Student: Which surface of the target, a bacterial sulfurtransferase, does this minibinder cover?
Target sequence: MSYTINGEEREVDSDGYLLEADFSDETVQVIAEAEGVVLTDAHWKIINYMRDKYRDDGHTPNFRNFMKDMAELMPNVDSKGMYDLFPKEGPAKQAVKIAGLPKPYGKGGY
Starting binder: SLDRLADEFEAAAHEVFRRHGEPLELLSVRRFREDGVPMRQLTFRSDGHKLVFYVRRDGRLRASKAARRLFPAIVAELAEAVRRLAA

Predicted complex (target, then binder):
Amino acid sequence: MSYTINGEEREVDSDGYLLEADFSDETVQVIAEAEGVVLTDAHWKIINYMRDKYRDDGHTPNFRNFMKDMAELMPNVDSKGMYDLFPKEGPAKQAVKIAGLPKPYGKGGY
Amino acid sequence: SLDRLADEFEAAAHEVFRRHGEPLELLSVRRFREDGVPMRQLTFRSDGHKLVFYVRRDGRLRASKAARRLFPAIVAELAEAVRRLAA
Repeated sequence: MSYTINGEEREVDSDGYLLEADFSDETVQVIAEAEGVVLTDAHWKIINYMRDKYRDDGHTPNFRNFMKDMAELMPNVDSKGMYDLFPKEGPAKQAVKIAGLPKPYGKGGY
Repeated sequence: SLDRLADEFEAAAHEVFRRHGEPLELLSVRRFREDGVPMRQLTFRSDGHKLVFYVRRDGRLRASKAARRLFPAIVAELAEAVRRLAA
């Protein structure tokens, strides 16, 4: 399975994560459309957070740290609101997919 | 090739850290793409700190915040080394 992003095929694993991280706006739009998510400013805030964490740490945060950071980044969005933004597989996993990031390493607590 | 440049960067990183008396361990090398530009993401550990570097085919180097804060002189040396390796 693959997505077409900027005219190139980008491979996806069996769980729907890109094999190679792809930080373009088209990546987000292509994957969000495939996931049935209509992107809002709130989505982009969370997506950009995930991209920043991956860029600086070489990996995404675990679910507990993600939700802790979201409470600070998105003070007007509670836990239910996070699941409403990313209803498939929970807000961390779906946000990682739509951000164009590879499968979270190790103990995927999402 | 970008794979060869990443290998040469890794070797340069081990040499530069060694000359500065700092430990270095490679943790991973991964493919990374930003706005259509392919890169190699190299993640290292030094004294318990994770350091991340992004190598582009054109010899531009990006270093993570931790690398720039903890090892600014080493990052500058490696940026120059990558330019020469890519030339």

Tutor: The binder's sheet lies against the target's loop from E20 to F23 and the helix end from Y54 to D57. The patch is largely acidic, with two aromatic rings and a positive R55. All structures and binding effects here are computed estimates, untested by experiment.

Student: What do the binder replacements R31S, D35Q and Y54L do?

Tutor: They give a much poorer predicted binder. Originally, R31 forms a salt bridge with target E20, D35 pairs backbones with target F23, and binder Y54 hydrogen-bonds to target R55's backbone. The candidate has no reliable pose, so its contacts are unknown.

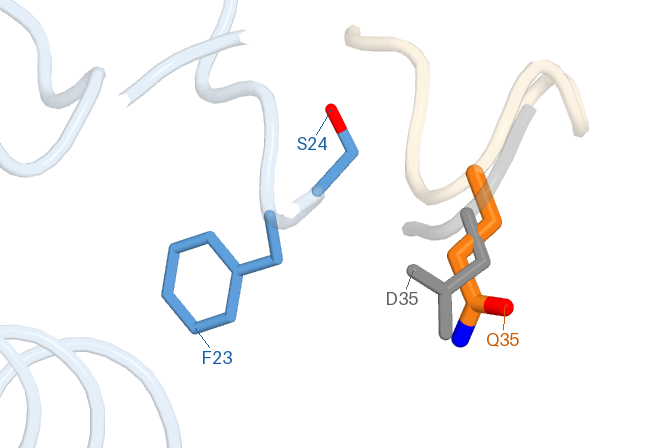
D35Q near target F23 and S24, overlaid on the earlier pose, with the old side chain gray, the new orange and target residues blue. Throughout, dashed lines are the polar contacts of just the one model drawn; the description keeps to bonds found in a majority of the models.

Student: And K50N with K65R?

Tutor: This is a better predicted binder and becomes the running best. On strand 3, K50 only grazes target D57 and H59, whereas the shorter N50 hydrogen-bonds to D57's backbone. In helix 2, R65 still rests on target D56, without lysine's salt bridge. The new hydrogen bond may help, though neither replacement is isolated.

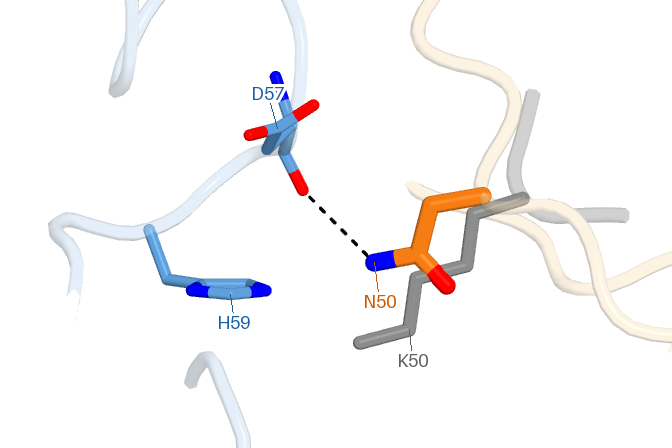
K50N beside target D57 and H59.

Student: What about F32A and L51S?

Tutor: Predicted binding is about the same, so neither is kept. Alanine gives up most of F32's packing from strand 1 against target A21, F23 and Y54, while position 51 has no steady contact either way. Binder M39 now meets target F23, perhaps compensating.

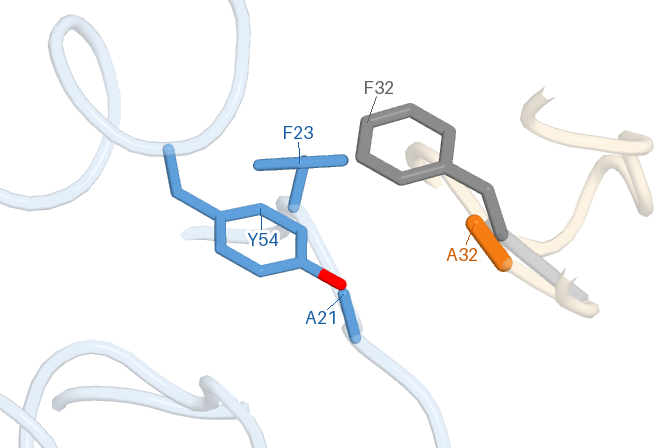
F32A with target A21, F23 and Y54.

Student: How do L27Y, F32D and R33F fare?

Tutor: Together they make a far poorer predicted binder. F33 keeps the backbone pairing with target A21 and F23 but loses arginine's salt bridge to target E8. D32 hydrogen-bonds to target Y54 yet leaves F23, and putting charge in this greasy spot may be costly. Position 27 stays out of contact.

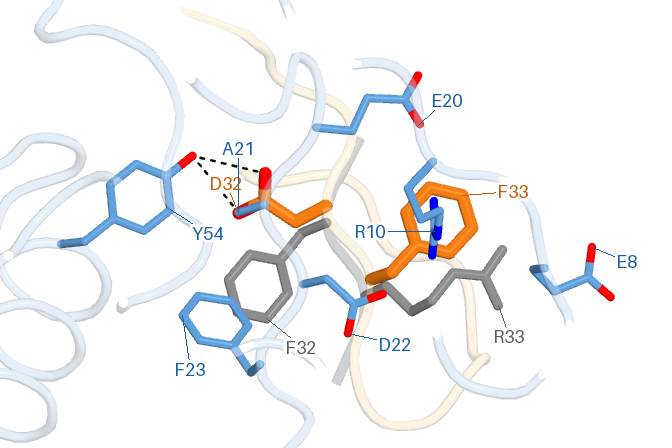
R33F and F32D among target E8, R10, A21, F23 and Y54.

Student: Suppose we take E34Y, Y54F and R65Y?

Tutor: The candidate is a poorer predicted binder. Y34 still lies on target F23 but cannot form a salt bridge with target R55. Binder F54 lacks the hydroxyl that bonds to R55's backbone, and Y65 leaves target D56. These lost interactions plausibly add up.

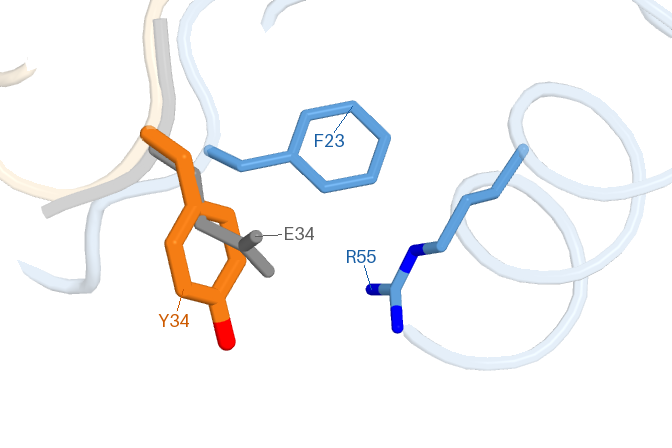
E34Y beside target F23 and R55.

Student: What follows from R33Y, S64G and R65K?

Tutor: A poorer predicted binder results. Y33 trades the salt bridge with target E8 for a hydrogen bond to target E20. Glycine in the loop nearly loses target D56, although K65 gains a backbone hydrogen bond there. The gains apparently don't cover the losses.

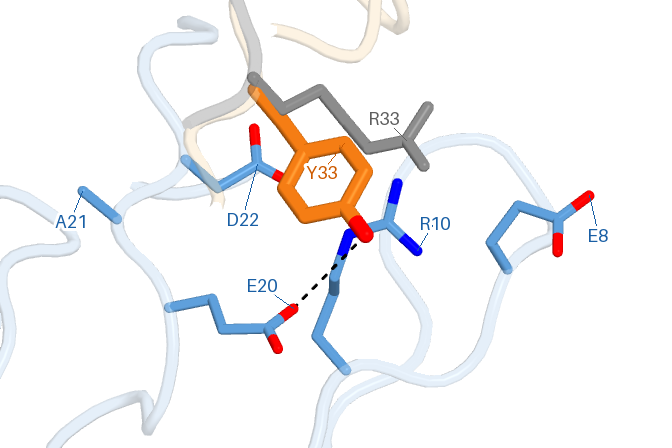
R33Y near target E8, R10, E20 and D22.

Student: And F32R, Q41H and R65K?

Tutor: That combination is a much poorer predicted binder, with no dependable pose. In the running best, F32 and strand 2's Q41 both touch target Y54, Q41 with a hydrogen bond, and R65 touches target D56. Changing both partners of that ring may be disruptive.

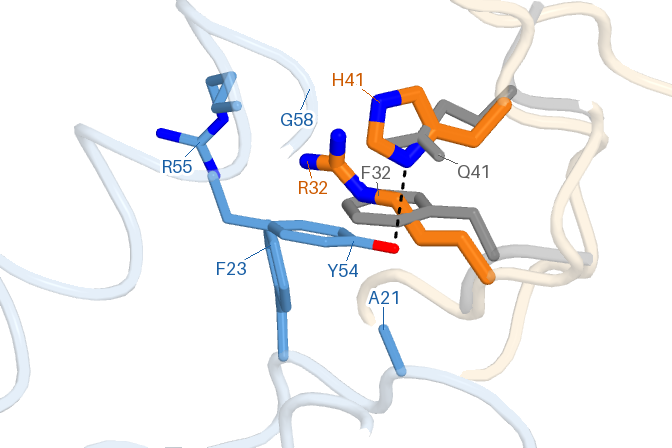
F32R and Q41H with target A21, F23 and Y54.

Student: What happens with R30L and Y54Q?

Tutor: We get a far poorer predicted binder, and its placement is uncertain. Beforehand, R30 only brushes target Y54, G58 and P102, while binder Y54 packs against and hydrogen-bonds to target R55. Either replacement could be responsible.

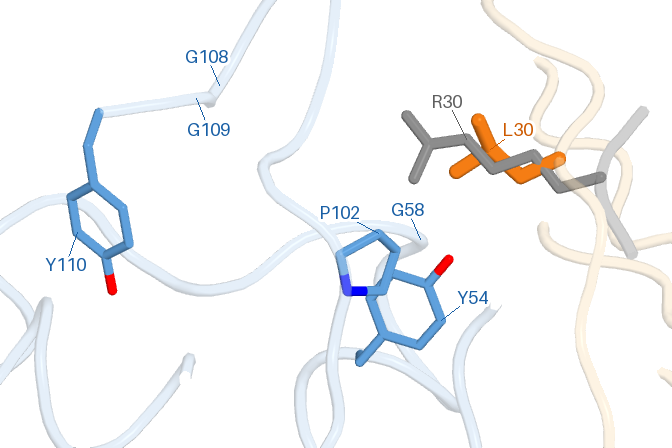
R30L near target Y54, G58 and P102.

Student: How about R30S, E34L and R65V?

Tutor: These yield a poorer predicted binder. S30 retains only a faint touch on target Y54. L34 keeps the packing on target F23 without the salt bridge to target R55, and V65 loses target D56. Hydrophobic side chains seem ill suited to those charged partners.

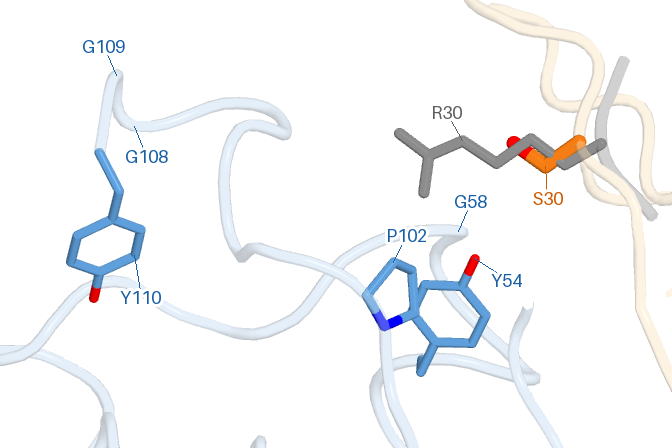
R30S near target Y54, G58 and P102.

Student: What do S28F and Q41Y bring?

Tutor: The pair makes a much poorer predicted binder. F28 skims target G58 and Y105, where serine has no steady contact. Y41 swaps glutamine's hydrogen bond to target Y54 for bonds to the backbone of Y54 and G58, packing against both. The contacts don't explain the drop.

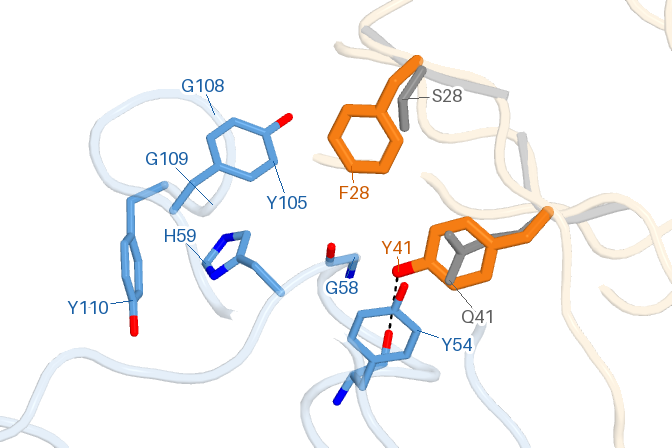
Q41Y and S28F with target Y54, G58 and Y105.

Student: And F32M with R33I?

Tutor: This candidate is a far poorer predicted binder. M32 holds target A21 and F23 but loses target Y54. I33 keeps the backbone pairing but loses target E8 and D22. Since the candidate with alanine at 32 holds level, I suspect position 33 more.

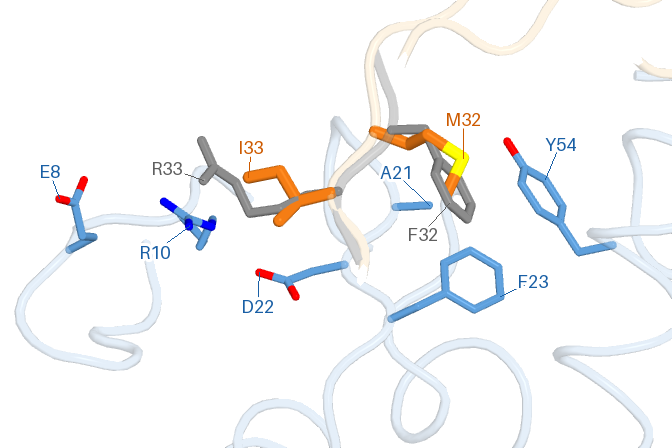
R33I and F32M with target E8, R10, D22, F23 and Y54.

Student: Where do R30E, R31L and N50S leave us?

Tutor: With a much poorer predicted binder. E30 loses arginine's light contacts, L31 touches target E20 without a salt bridge, and S50 drops the hydrogen bond to target D57. Making the binder more negative may also hurt against this acidic surface.

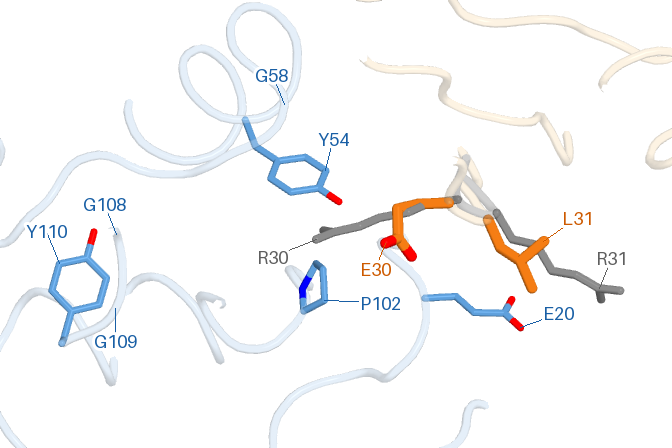
R30E and R31L near target E20, Y54 and G58.

Student: What about R30I and R33F?

Tutor: They produce a far poorer predicted binder. I30 only grazes target Y54. F33 lies against target R10, E20 and D22, with no salt bridge to E8. Extra packing seems no substitute for the two positive charges.

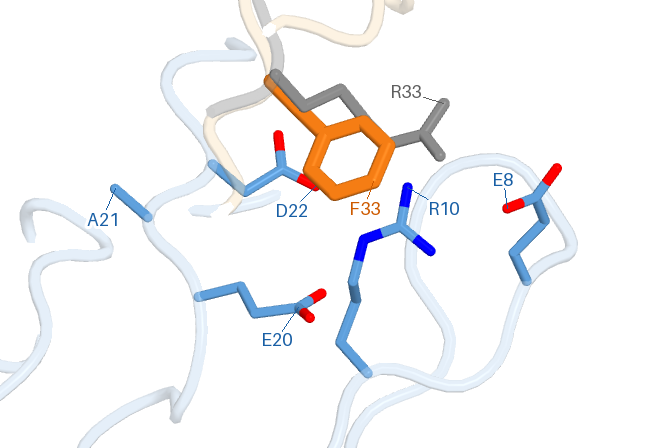
R33F among target E8, R10, E20 and D22.

Student: And V29R, R33E and N50R?

Tutor: A much poorer predicted binder comes out. E33 gains a salt bridge with target R10 but sits near acidic E8 and D22, where repulsion may dominate. Binder D35 also loses its backbone pairing. R50 keeps the bond to target D57 and adds one to H59, while position 29 stays clear of the target.

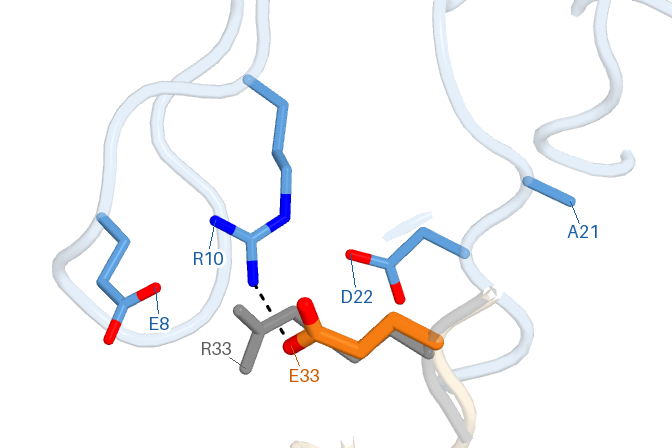
R33E with target E8, R10 and D22.

Student: How do R31N and E34D compare?

Tutor: Predicted binding is essentially unchanged, and the running best stays. N31 replaces the salt bridge to target E20 with a hydrogen bond. The shorter D34 loses target R55 and hardly reaches target F23. Neither salt bridge looks indispensable, at least when these polar residues stand in.

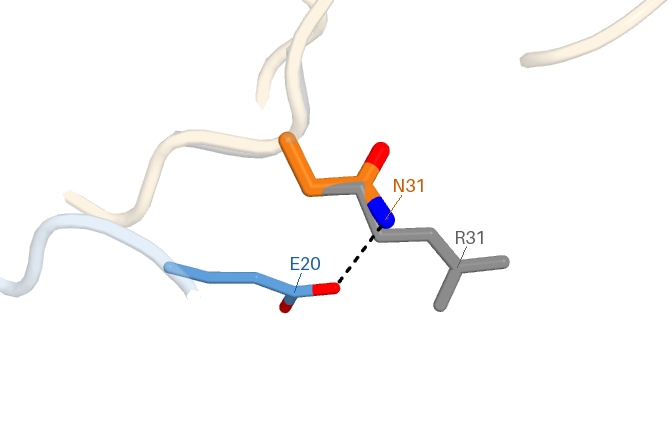
R31N beside target E20.

Student: What about R31T and Y54G?

Tutor: The result is a far poorer predicted binder. T31 touches target E20 without a salt bridge, and glycine abandons target R55. Binder F32's packing and Q41's hydrogen bond with target Y54 also vanish, suggesting that an empty position 54 unsettles its surroundings.

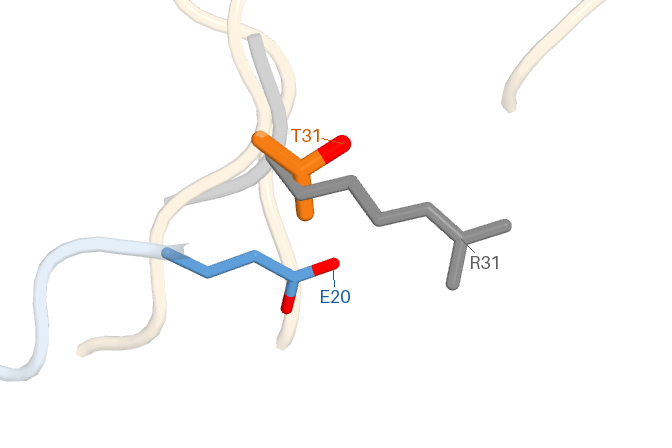
R31T beside target E20.

Student: And D35N, Q41M and Y54E?

Tutor: This is a better predicted binder, and it becomes the running best. In the loop, N35 keeps the backbone pairing with target F23 and adds contact with S24. M41 trades a hydrogen bond for packing on both target Y54 and R55. E54 forms a salt bridge with R55, and binder V52 gains contact with R55 and D56. Glutamate may supply a charge match that leucine, phenylalanine, glutamine and glycine cannot, but the three replacements share the credit.

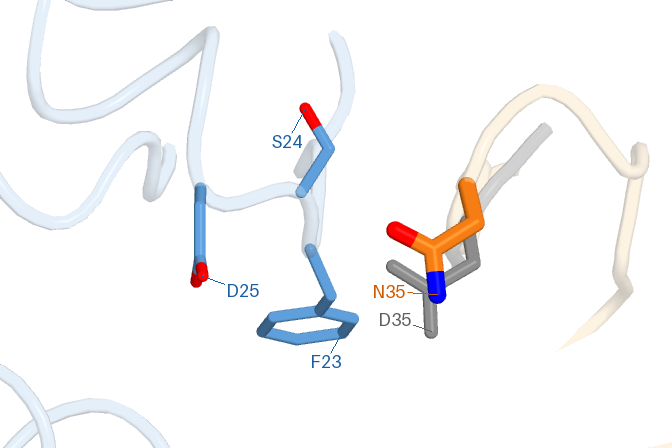
D35N near target F23, S24 and D25.

Student: Which design comes out best overall?

Tutor: That one, carrying D35N, Q41M, K50N, Y54E and K65R. It is a far better predicted binder than the start, with a confidently modeled interface.
Final binder: SLDRLADEFEAAAHEVFRRHGEPLELLSVRRFRENGVPMRMLTFRSDGHNLVFEVRRDGRLRASRAARRLFPAIVAELAEAVRRLAA

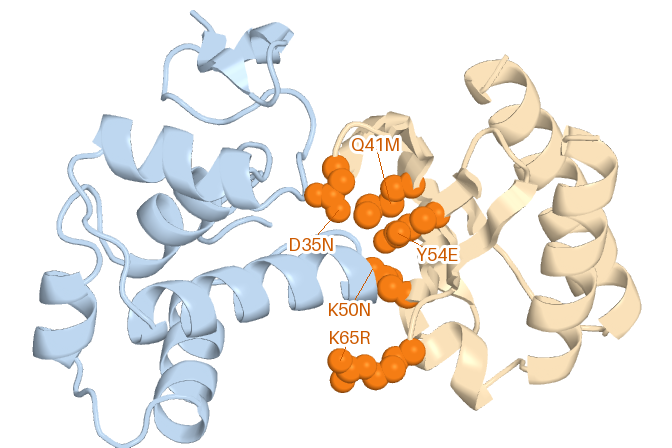
The final complex, with the target pale blue, the binder pale orange and side chains that differ from the start as orange spheres.

Student: So what does this target want from a binder?

Tutor: The predictions favor backbone pairing from binder positions 33 and 35 to target A21 and F23, with arginine at 33 reaching target E8. Around target Y54 and R55, they favor flexible, hydrophobic M41 and acidic E54. Target D56 and D57 suit small S64 and V52, hydrogen-bonding N50 and positive R65, which forms a salt bridge with D56 in the final model.

Binder positions 31 and 34 tolerate some polar alternatives, and 32 tolerates alanine. Avoid charge at 32, glycine at 54 and replacing R30 or R33, since every candidate doing so is a poorer predicted binder. Replacements always come in groups here, so each preference remains an inference.